# Substitutions in a minibinder designed against an ArsC family reductase

Target, an ArsC family reductase from Pseudomonadota: MSDPAVLFGIRSCDTVRKARRWLDQRGVAYRYHDLRDDGVEPADLTAWCEALGWEALLNRRSTTWRGLTDTQRAAAGDAEGACALLRTHPTLLRRPLLAVDGRYWAGFDEAAYRSLLGQS

Starting design, a 65-residue minibinder: NARRLLSEKDIYMIIKKFEMNVFLYEDDDISMMKRIKKLVMAGKIAELEFDMFEWLASLKRKLLP

Here is the predicted structure of the unmutated complex.
Amino acid sequence: MSDPAVLFGIRSCDTVRKARRWLDQRGVAYRYHDLRDDGVEPADLTAWCEALGWEALLNRRSTTWRGLTDTQRAAAGDAEGACALLRTHPTLLRRPLLAVDGRYWAGFDEAAYRSLLGQS
Amino acid sequence: NARRLLSEKDIYMIIKKFEMNVFLYEDDDISMMKRIKKLVMAGKIAELEFDMFEWLASLKRKLLP
């Protein structure tokens, strides 16, 4: 029996809430992982960066990004620095992130979710 | 589990503590709290959504020792 899907997010984020309602309404078995409450595992970040690219994970439009020091923003110029920054500043992560059997989708898209979950 | 049980008192205290520390929060957090506060101050706590309760429970753990 395969592990359930995991939805990573931030509880207050409207897009994350929309994705959770969509999954709940369809009875999808998934685990919710809150990036602030539960933290971000280094292995997960590594896997996401390898699959999607660190630039795709980094939300430079967030209030958190604008509040960083110049040194911190400069550190986000490569995968190692970006991943380190994302571990300590989870609100910089593009969310939600849906993980199904080692495949990932950043954001919420109904067609993409159906495809990853094997649903029509 | 005390973290999953939110009294009306808890909710008022969470709102108060959140507003005392608003500079620590993101725009999404502030927007969500404004929506929650509007319902609470109108006496409509029963209209809070399930995920709003989840977020308040998370805040309780952080703001109320």

The target site is rich in arginine. Loops supply Arg11, Ser12, Cys13, Arg36, Asp37 and Arg95, while helices supply Asp14, Arg17, Arg20, Arg21, Thr63 and Thr64. The binder faces them with its second and third helices and adjoining loops.

All structures and effects on binding are computed, not measured. Each candidate is built on, and compared with, the baseline, meaning the best design so far.

## Glutamate 26 to glutamine, tryptophan 55 to serine

In the presence of glutamate 26 to glutamine and tryptophan 55 to serine, predicted binding appears greatly diminished. In the baseline, binder Glu26 hydrogen-bonds to target Thr64 and Thr91, and binder Trp55 rests against target Arg11 and Ser12. The candidate has no reliable placement. Losing the aromatic ring is a plausible cause, though the two effects cannot be separated.

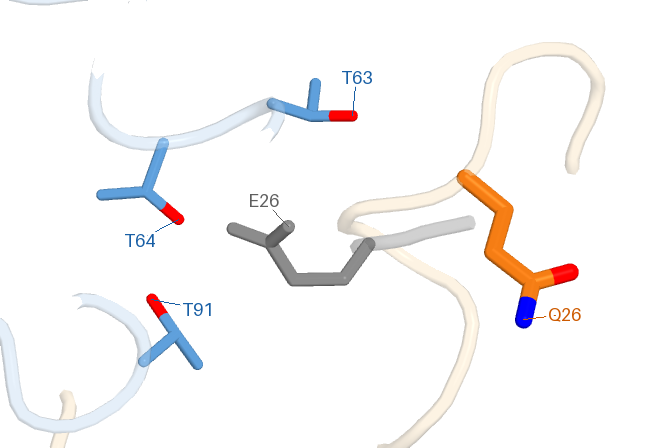
Glutamate 26 to glutamine, overlaid on the baseline pose, with the old side chain gray, the new one orange, and target Thr63, Thr64 and Thr91 blue. Throughout, dashed lines are the polar contacts of just the one model drawn; the text counts only contacts that most of the models share.

## Aspartate 29 to proline, glutamate 54 to serine, arginine 61 to valine

Our model estimates that these three substitutions sharply diminish binding, and it finds no dependable pose. They remove the charges behind salt bridges from binder Asp29 to target Arg36, binder Glu54 to target Arg11 and Arg20, and binder Arg61 to target Asp37. Proline may also distort the second helix.

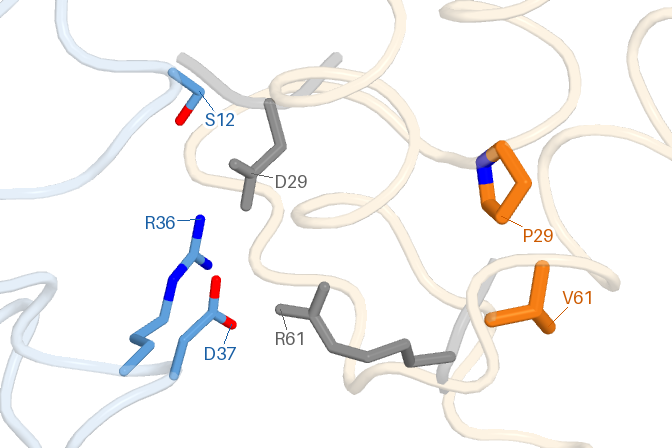
Aspartate 29 to proline and arginine 61 to valine, overlaid on the baseline pose beside target Ser12, Arg36 and Asp37.

## Glutamate 49 to aspartate

The predicted grip of the glutamate 49 to aspartate variant neither tightens nor loosens. Binder Glu49 pairs with target Arg17 and Arg21, whereas the shorter aspartate reaches only Arg17. The bridge to Arg21 therefore seems dispensable. The baseline keeps glutamate.

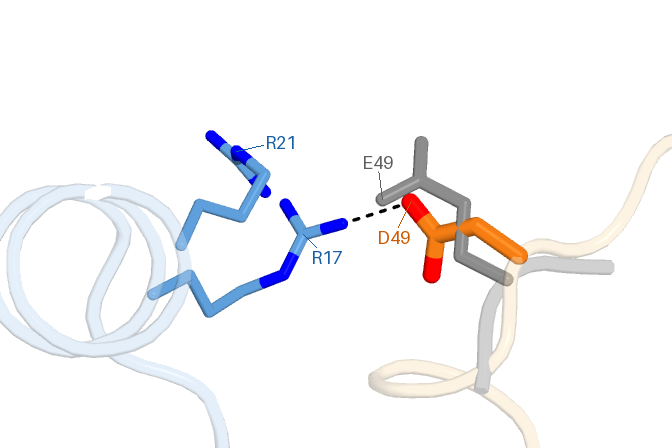
Glutamate 49 to aspartate, with target Arg17 and Arg21.

## Aspartate 28 to glutamate, arginine 35 to histidine, glutamate 49 to phenylalanine

Computed affinity following these three substitutions turns out lower. In the baseline, binder Asp28 touches target Cys13 and pairs with target Arg95, binder Arg35 pairs with target Asp14, and binder Glu49 with target Arg17 and Arg21. Lost charge at positions 35 and 49 could contribute, but the new contacts are too uncertain to tell.

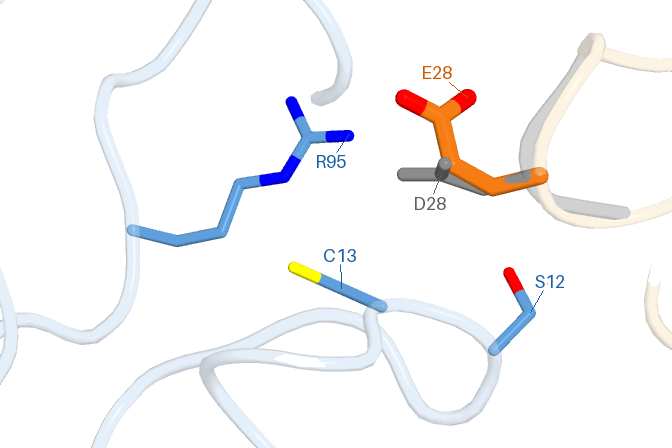
Aspartate 28 to glutamate, overlaid on the baseline pose beside target Ser12, Cys13 and Arg95.

## Arginine 35 to tyrosine

Carrying arginine 35 to tyrosine, the binder is severely impaired in predicted binding and cannot be placed reliably. Binder Arg35 forms a salt bridge with target Asp14, although it also lies near the positive target Arg17. Tyrosine removes both the attraction and the repulsion. The loss may reflect an unpaired Asp14, a rigid ring that fits poorly here, or both.

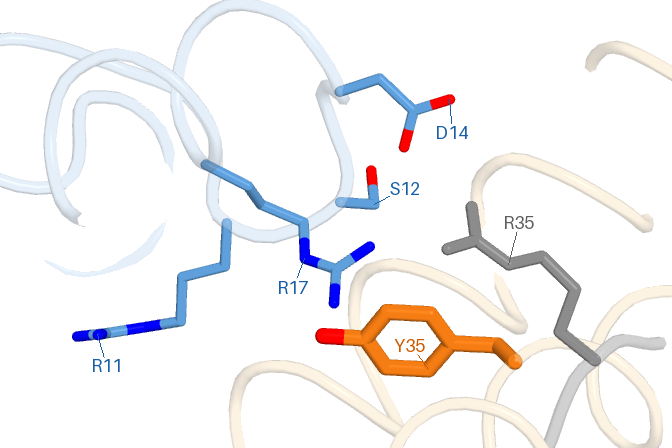
Arginine 35 to tyrosine, overlaid on the baseline pose beside target Arg11, Ser12, Asp14 and Arg17.

## Glutamate 26 to glutamine, aspartate 29 to threonine, lysine 62 to arginine

In this triple variant, the modelled interaction is greatly weakened and its geometry is unresolved. Glutamine could still offer hydrogen bonds like those of binder Glu26, and arginine keeps the charge that pairs binder Lys62 with target Asp37. Threonine, however, cannot replace the salt bridge from binder Asp29 to target Arg36, making it a reasonable but unproven suspect.

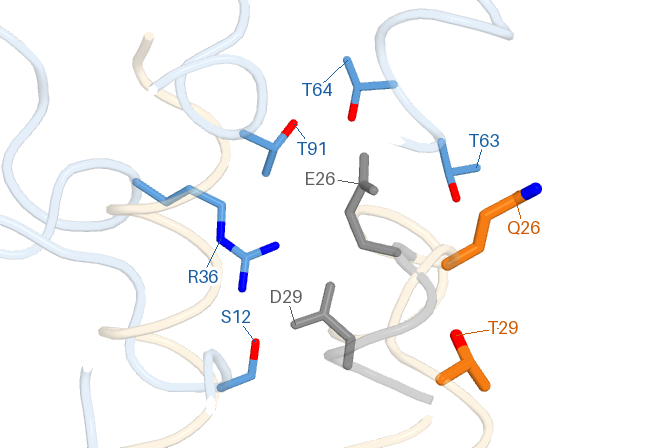
Glutamate 26 to glutamine and aspartate 29 to threonine, overlaid on the baseline pose beside target Ser12, Arg36, Thr63, Thr64 and Thr91.

## Aspartate 28 to phenylalanine, aspartate 29 to phenylalanine

With aspartates 28 and 29 both changed to phenylalanine, predicted binding appears much diminished. Small acids that pair with target Arg95 and Arg36 give way to bulky, uncharged rings, which probably suit this polar surface poorly. No trustworthy pose emerges.

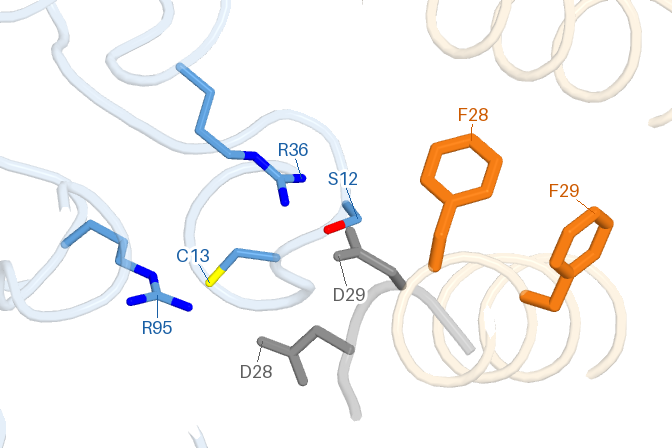
Aspartates 28 and 29 to phenylalanine, overlaid on the baseline pose beside target Ser12, Cys13, Arg36 and Arg95.

## Glutamate 49 to glutamine, aspartate 51 to histidine, glutamate 54 to isoleucine

Our model estimates that these three substitutions strongly diminish binding. Together, the original binder acids engage target Arg11, Arg17, Arg20 and Arg21. The candidate's contacts are uncertain, but none of its replacements is negative, so this arginine cluster probably loses its counter-charge. The starting design remains the baseline.

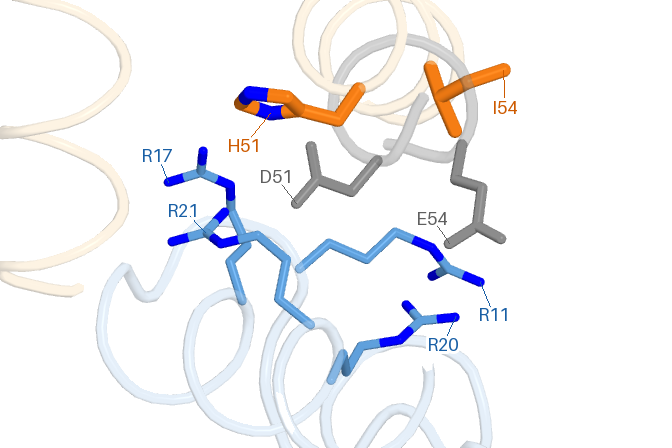
Aspartate 51 to histidine and glutamate 54 to isoleucine, with target Arg11, Arg17, Arg20 and Arg21.

## Serine 31 to lysine

The predicted grip of the serine 31 to lysine variant tightens. Binder Ser31, in the second helix, makes no lasting contact, while the longer, positive lysine forms a salt bridge with target Asp14. The gain probably comes from matching a local acid within a mostly basic site. This candidate becomes the baseline.

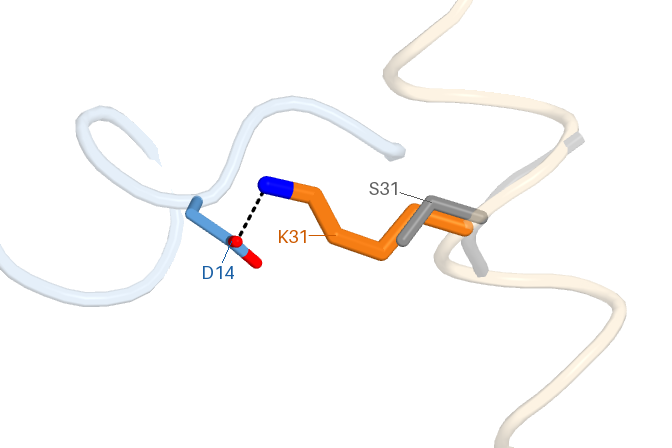
Serine 31 to lysine, with target Asp14.

## Tryptophan 55 to phenylalanine

Computed affinity following tryptophan 55 to phenylalanine turns out essentially unchanged. The smaller ring loses contact with target Arg11 but stays against target Ser12, which binder Asp28 now also touches. A single aromatic ring seems sufficient here. The baseline keeps tryptophan.

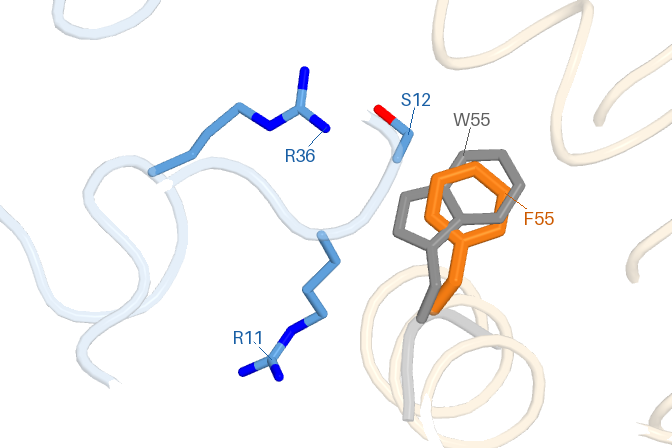
Tryptophan 55 to phenylalanine, with target Arg11, Ser12 and Arg36.

## Leucine 5 to glutamate

Carrying leucine 5 to glutamate, the binder is about level with the baseline in predicted binding. Neither side chain engages the target from this loop. Elsewhere, binder Lys62 no longer sits near the like charge of target Arg36, without evident benefit. The substitution is not kept.

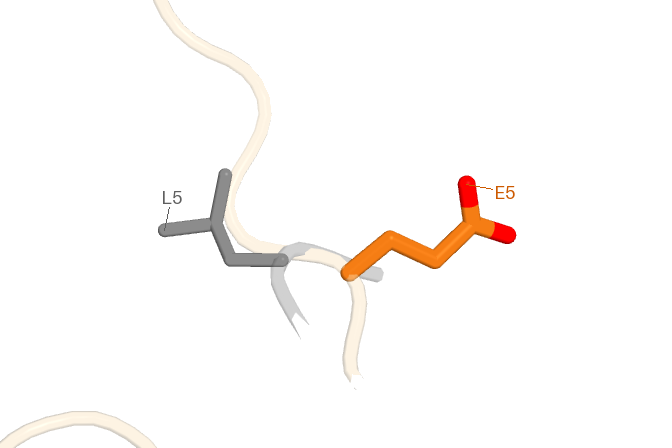
Leucine 5 to glutamate, with no target residue near enough to draw.

## Glutamate 49 to proline, glutamate 54 to tyrosine, tryptophan 55 to glutamate

In this triple variant, the modelled interaction is greatly weakened, with no convincing placement. The binder gives up the acids that pair with target Arg11, Arg17, Arg20 and Arg21 from positions 49 and 54, along with the ring lying on target Arg11 and Ser12. A new acid at position 55 does not compensate, suggesting that the location of charge matters.

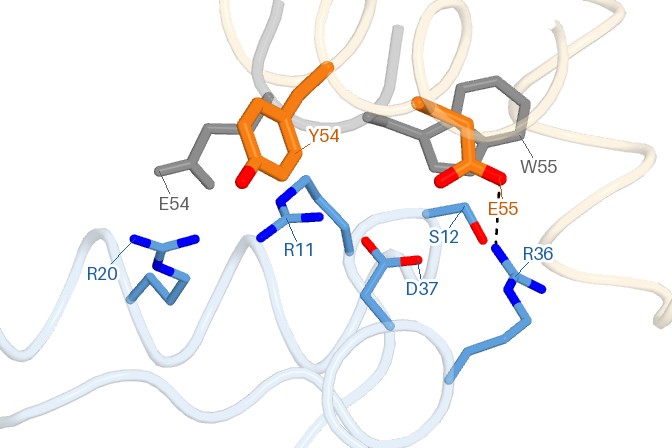
Tryptophan 55 to glutamate and glutamate 54 to tyrosine, with target Arg11, Ser12, Arg20, Arg36 and Asp37.

## Lysine 38 to alanine

In the presence of lysine 38 to alanine, predicted binding appears unaffected. This second-helix position has no persistent target contact before or after. Binder Glu26 loses its packing and backbone hydrogen bond with target Thr63, which suggests that they contribute little. The baseline keeps lysine.

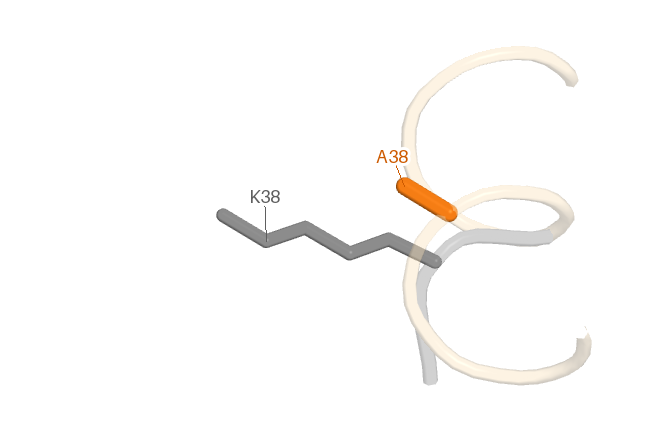
Lysine 38 to alanine, with no target residue near enough to draw.

## Aspartate 27 to proline, phenylalanine 50 to lysine, tryptophan 55 to phenylalanine

Our model estimates that these three substitutions boost binding. Binder Asp27, paired with target Arg66 in the current baseline, becomes a proline resting on target Thr63. Binder Phe50 only grazes target Arg20, and lysine puts a like charge beside it. Binder Phe55 keeps target Ser12 but loses target Arg11, while binder Asp28 and Glu54 gain packing on Ser12 and Arg11, respectively. Binder Glu26 loses some contacts with target Thr63 and Thr64.

Proline may steady the start of the second helix, but these mixed changes do not clearly explain the gain. Phe55 alone is neutral, so the other substitutions or the combination presumably matter. All three are carried forward.

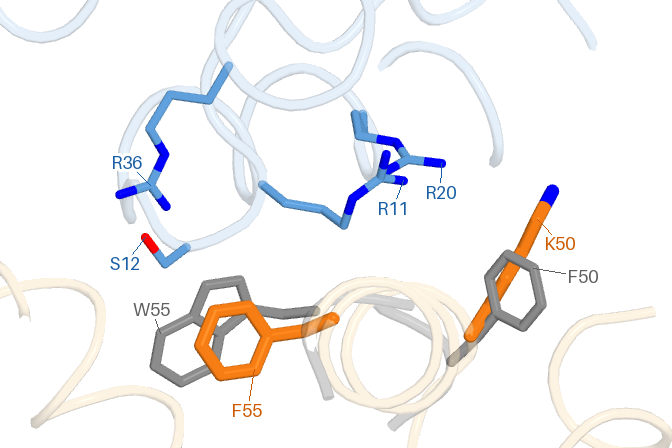
Tryptophan 55 to phenylalanine and phenylalanine 50 to lysine, with target Arg11, Ser12, Arg20 and Arg36.

## Glutamate 54 to glutamine, serine 58 to asparagine

With glutamate 54 to glutamine and serine 58 to asparagine, the predicted grip loosens drastically and the pose becomes uncertain. Binder Glu54 bridges target Arg11 and Arg20, and binder Ser58 hydrogen-bonds to target Asp37. Glutamine keeps nearly the same shape without the charge, which points to the salt bridges, although the larger asparagine may also contribute. Neither is kept.

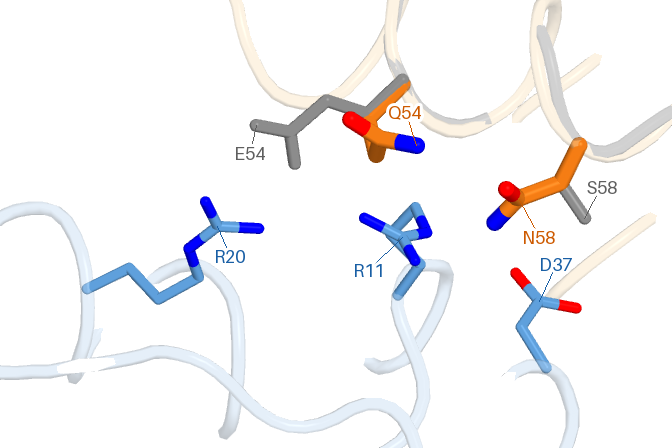
Glutamate 54 to glutamine and serine 58 to asparagine, overlaid on the baseline pose beside target Arg11, Arg20 and Asp37.

## Phenylalanine 23 to lysine, arginine 35 to serine

Computed affinity following phenylalanine 23 to lysine and arginine 35 to serine turns out higher. Binder position 23, in the first helix, makes no regular contact in either form. Serine gives up both the bridge to target Asp14 and the repulsion from target Arg17, and binder Glu26 loses a hydrogen bond to target Thr63.

Unlike the earlier tyrosine, serine is small and arrives with binder Lys31 already pairing with Asp14. Relief of repulsion may therefore come cheaply, though neither substitution is tested alone. Both enter the baseline.

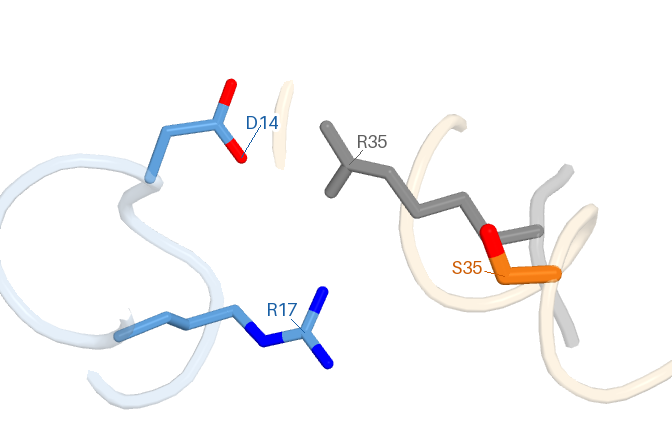
Arginine 35 to serine, with target Asp14 and Arg17.

## Methionine 32 to glutamine, phenylalanine 55 to serine

Carrying methionine 32 to glutamine and phenylalanine 55 to serine, the binder is heavily impaired in predicted binding. Binder Met32 lies against target Ser12 and Arg17, whereas glutamine retains only Ser12. Binder Phe55 lightly brushes target Arg11 and Ser12 in this baseline, and serine brushes only Arg11. Reduced nonpolar packing is a likely cause, and the baseline stands.

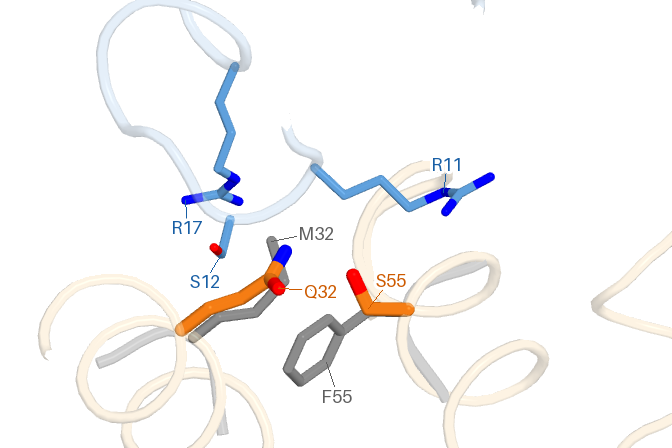
Methionine 32 to glutamine and phenylalanine 55 to serine, with target Arg11, Ser12 and Arg17.

## Phenylalanine 53 to tryptophan

In the phenylalanine 53 to tryptophan variant, the modelled interaction is strengthened. Neither ring holds a contact with the target, so the interface does not explain the gain. The larger ring might support the binder's third helix. This candidate becomes the baseline.

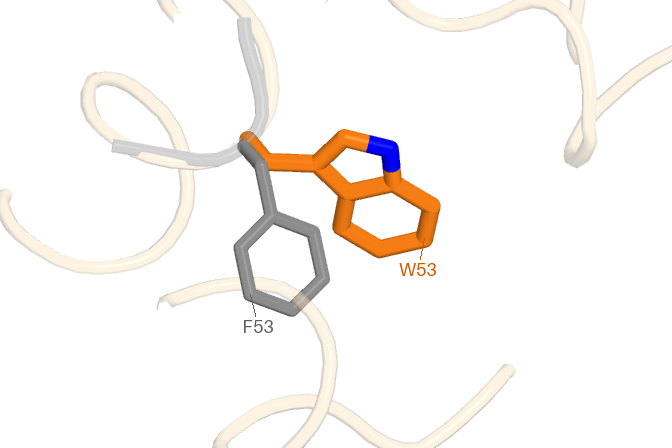
Phenylalanine 53 to tryptophan, with no target residue near enough to draw.

## Methionine 32 to serine

In the presence of methionine 32 to serine, predicted binding appears greatly diminished, and no reliable pose remains. Serine is probably too short and polar to reproduce methionine's packing against target Ser12 and Arg17. This single substitution isolates the importance of binder Met32, which is retained.

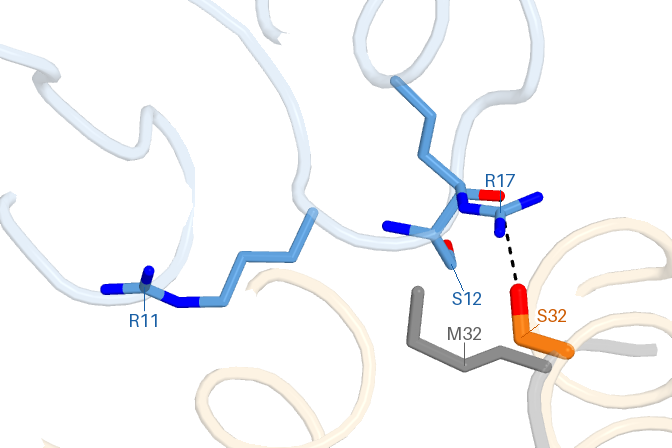
Methionine 32 to serine, with target Arg11, Ser12 and Arg17.

## The final design and what the target favors

The best design is the phenylalanine 53 to tryptophan candidate, which also inherits Lys23, Pro27, Lys31, Ser35, Lys50 and Phe55. It is predicted to bind far better than the starting design, and its interface is modelled with confidence.

Final sequence: NARRLLSEKDIYMIIKKFEMNVKLYEPDDIKMMKSIKKLVMAGKIAELEKDMWEFLASLKRKLLP

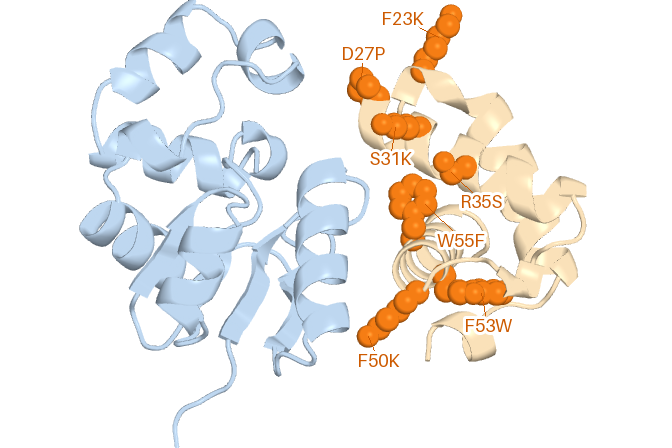
The final complex, with the target pale blue, the binder pale orange, and side chains that differ from the start as orange spheres.

The predictions favor acids placed against the target's arginines. Binder Asp29 pairs with target Arg36, binder Glu49 and Asp51 with target Arg17, and binder Glu54 with target Arg11 and Arg20. Position 49 accepts either acid. Every candidate that removes one of these charges fares worse, though always alongside other substitutions. The target's own acids also have partners: binder Lys31 improves predicted binding and meets target Asp14, while binder Ser58 and Lys62 meet target Asp37.

Packing centers on target Ser12. The predictions favor the long, nonpolar methionine at binder position 32 and an aromatic ring, phenylalanine or tryptophan, at 55, with binder Asp28 lying against target Ser12 and Cys13. They also prefer tryptophan at binder position 53 and, within combined changes, proline at 27 and serine at 35 once Lys31 is present. They disfavor neutralizing the binder's interface acids, shrinking Met32 to serine, placing tyrosine at 35, and combinations that put bulky rings at 28 and 29 or a polar side chain at 55.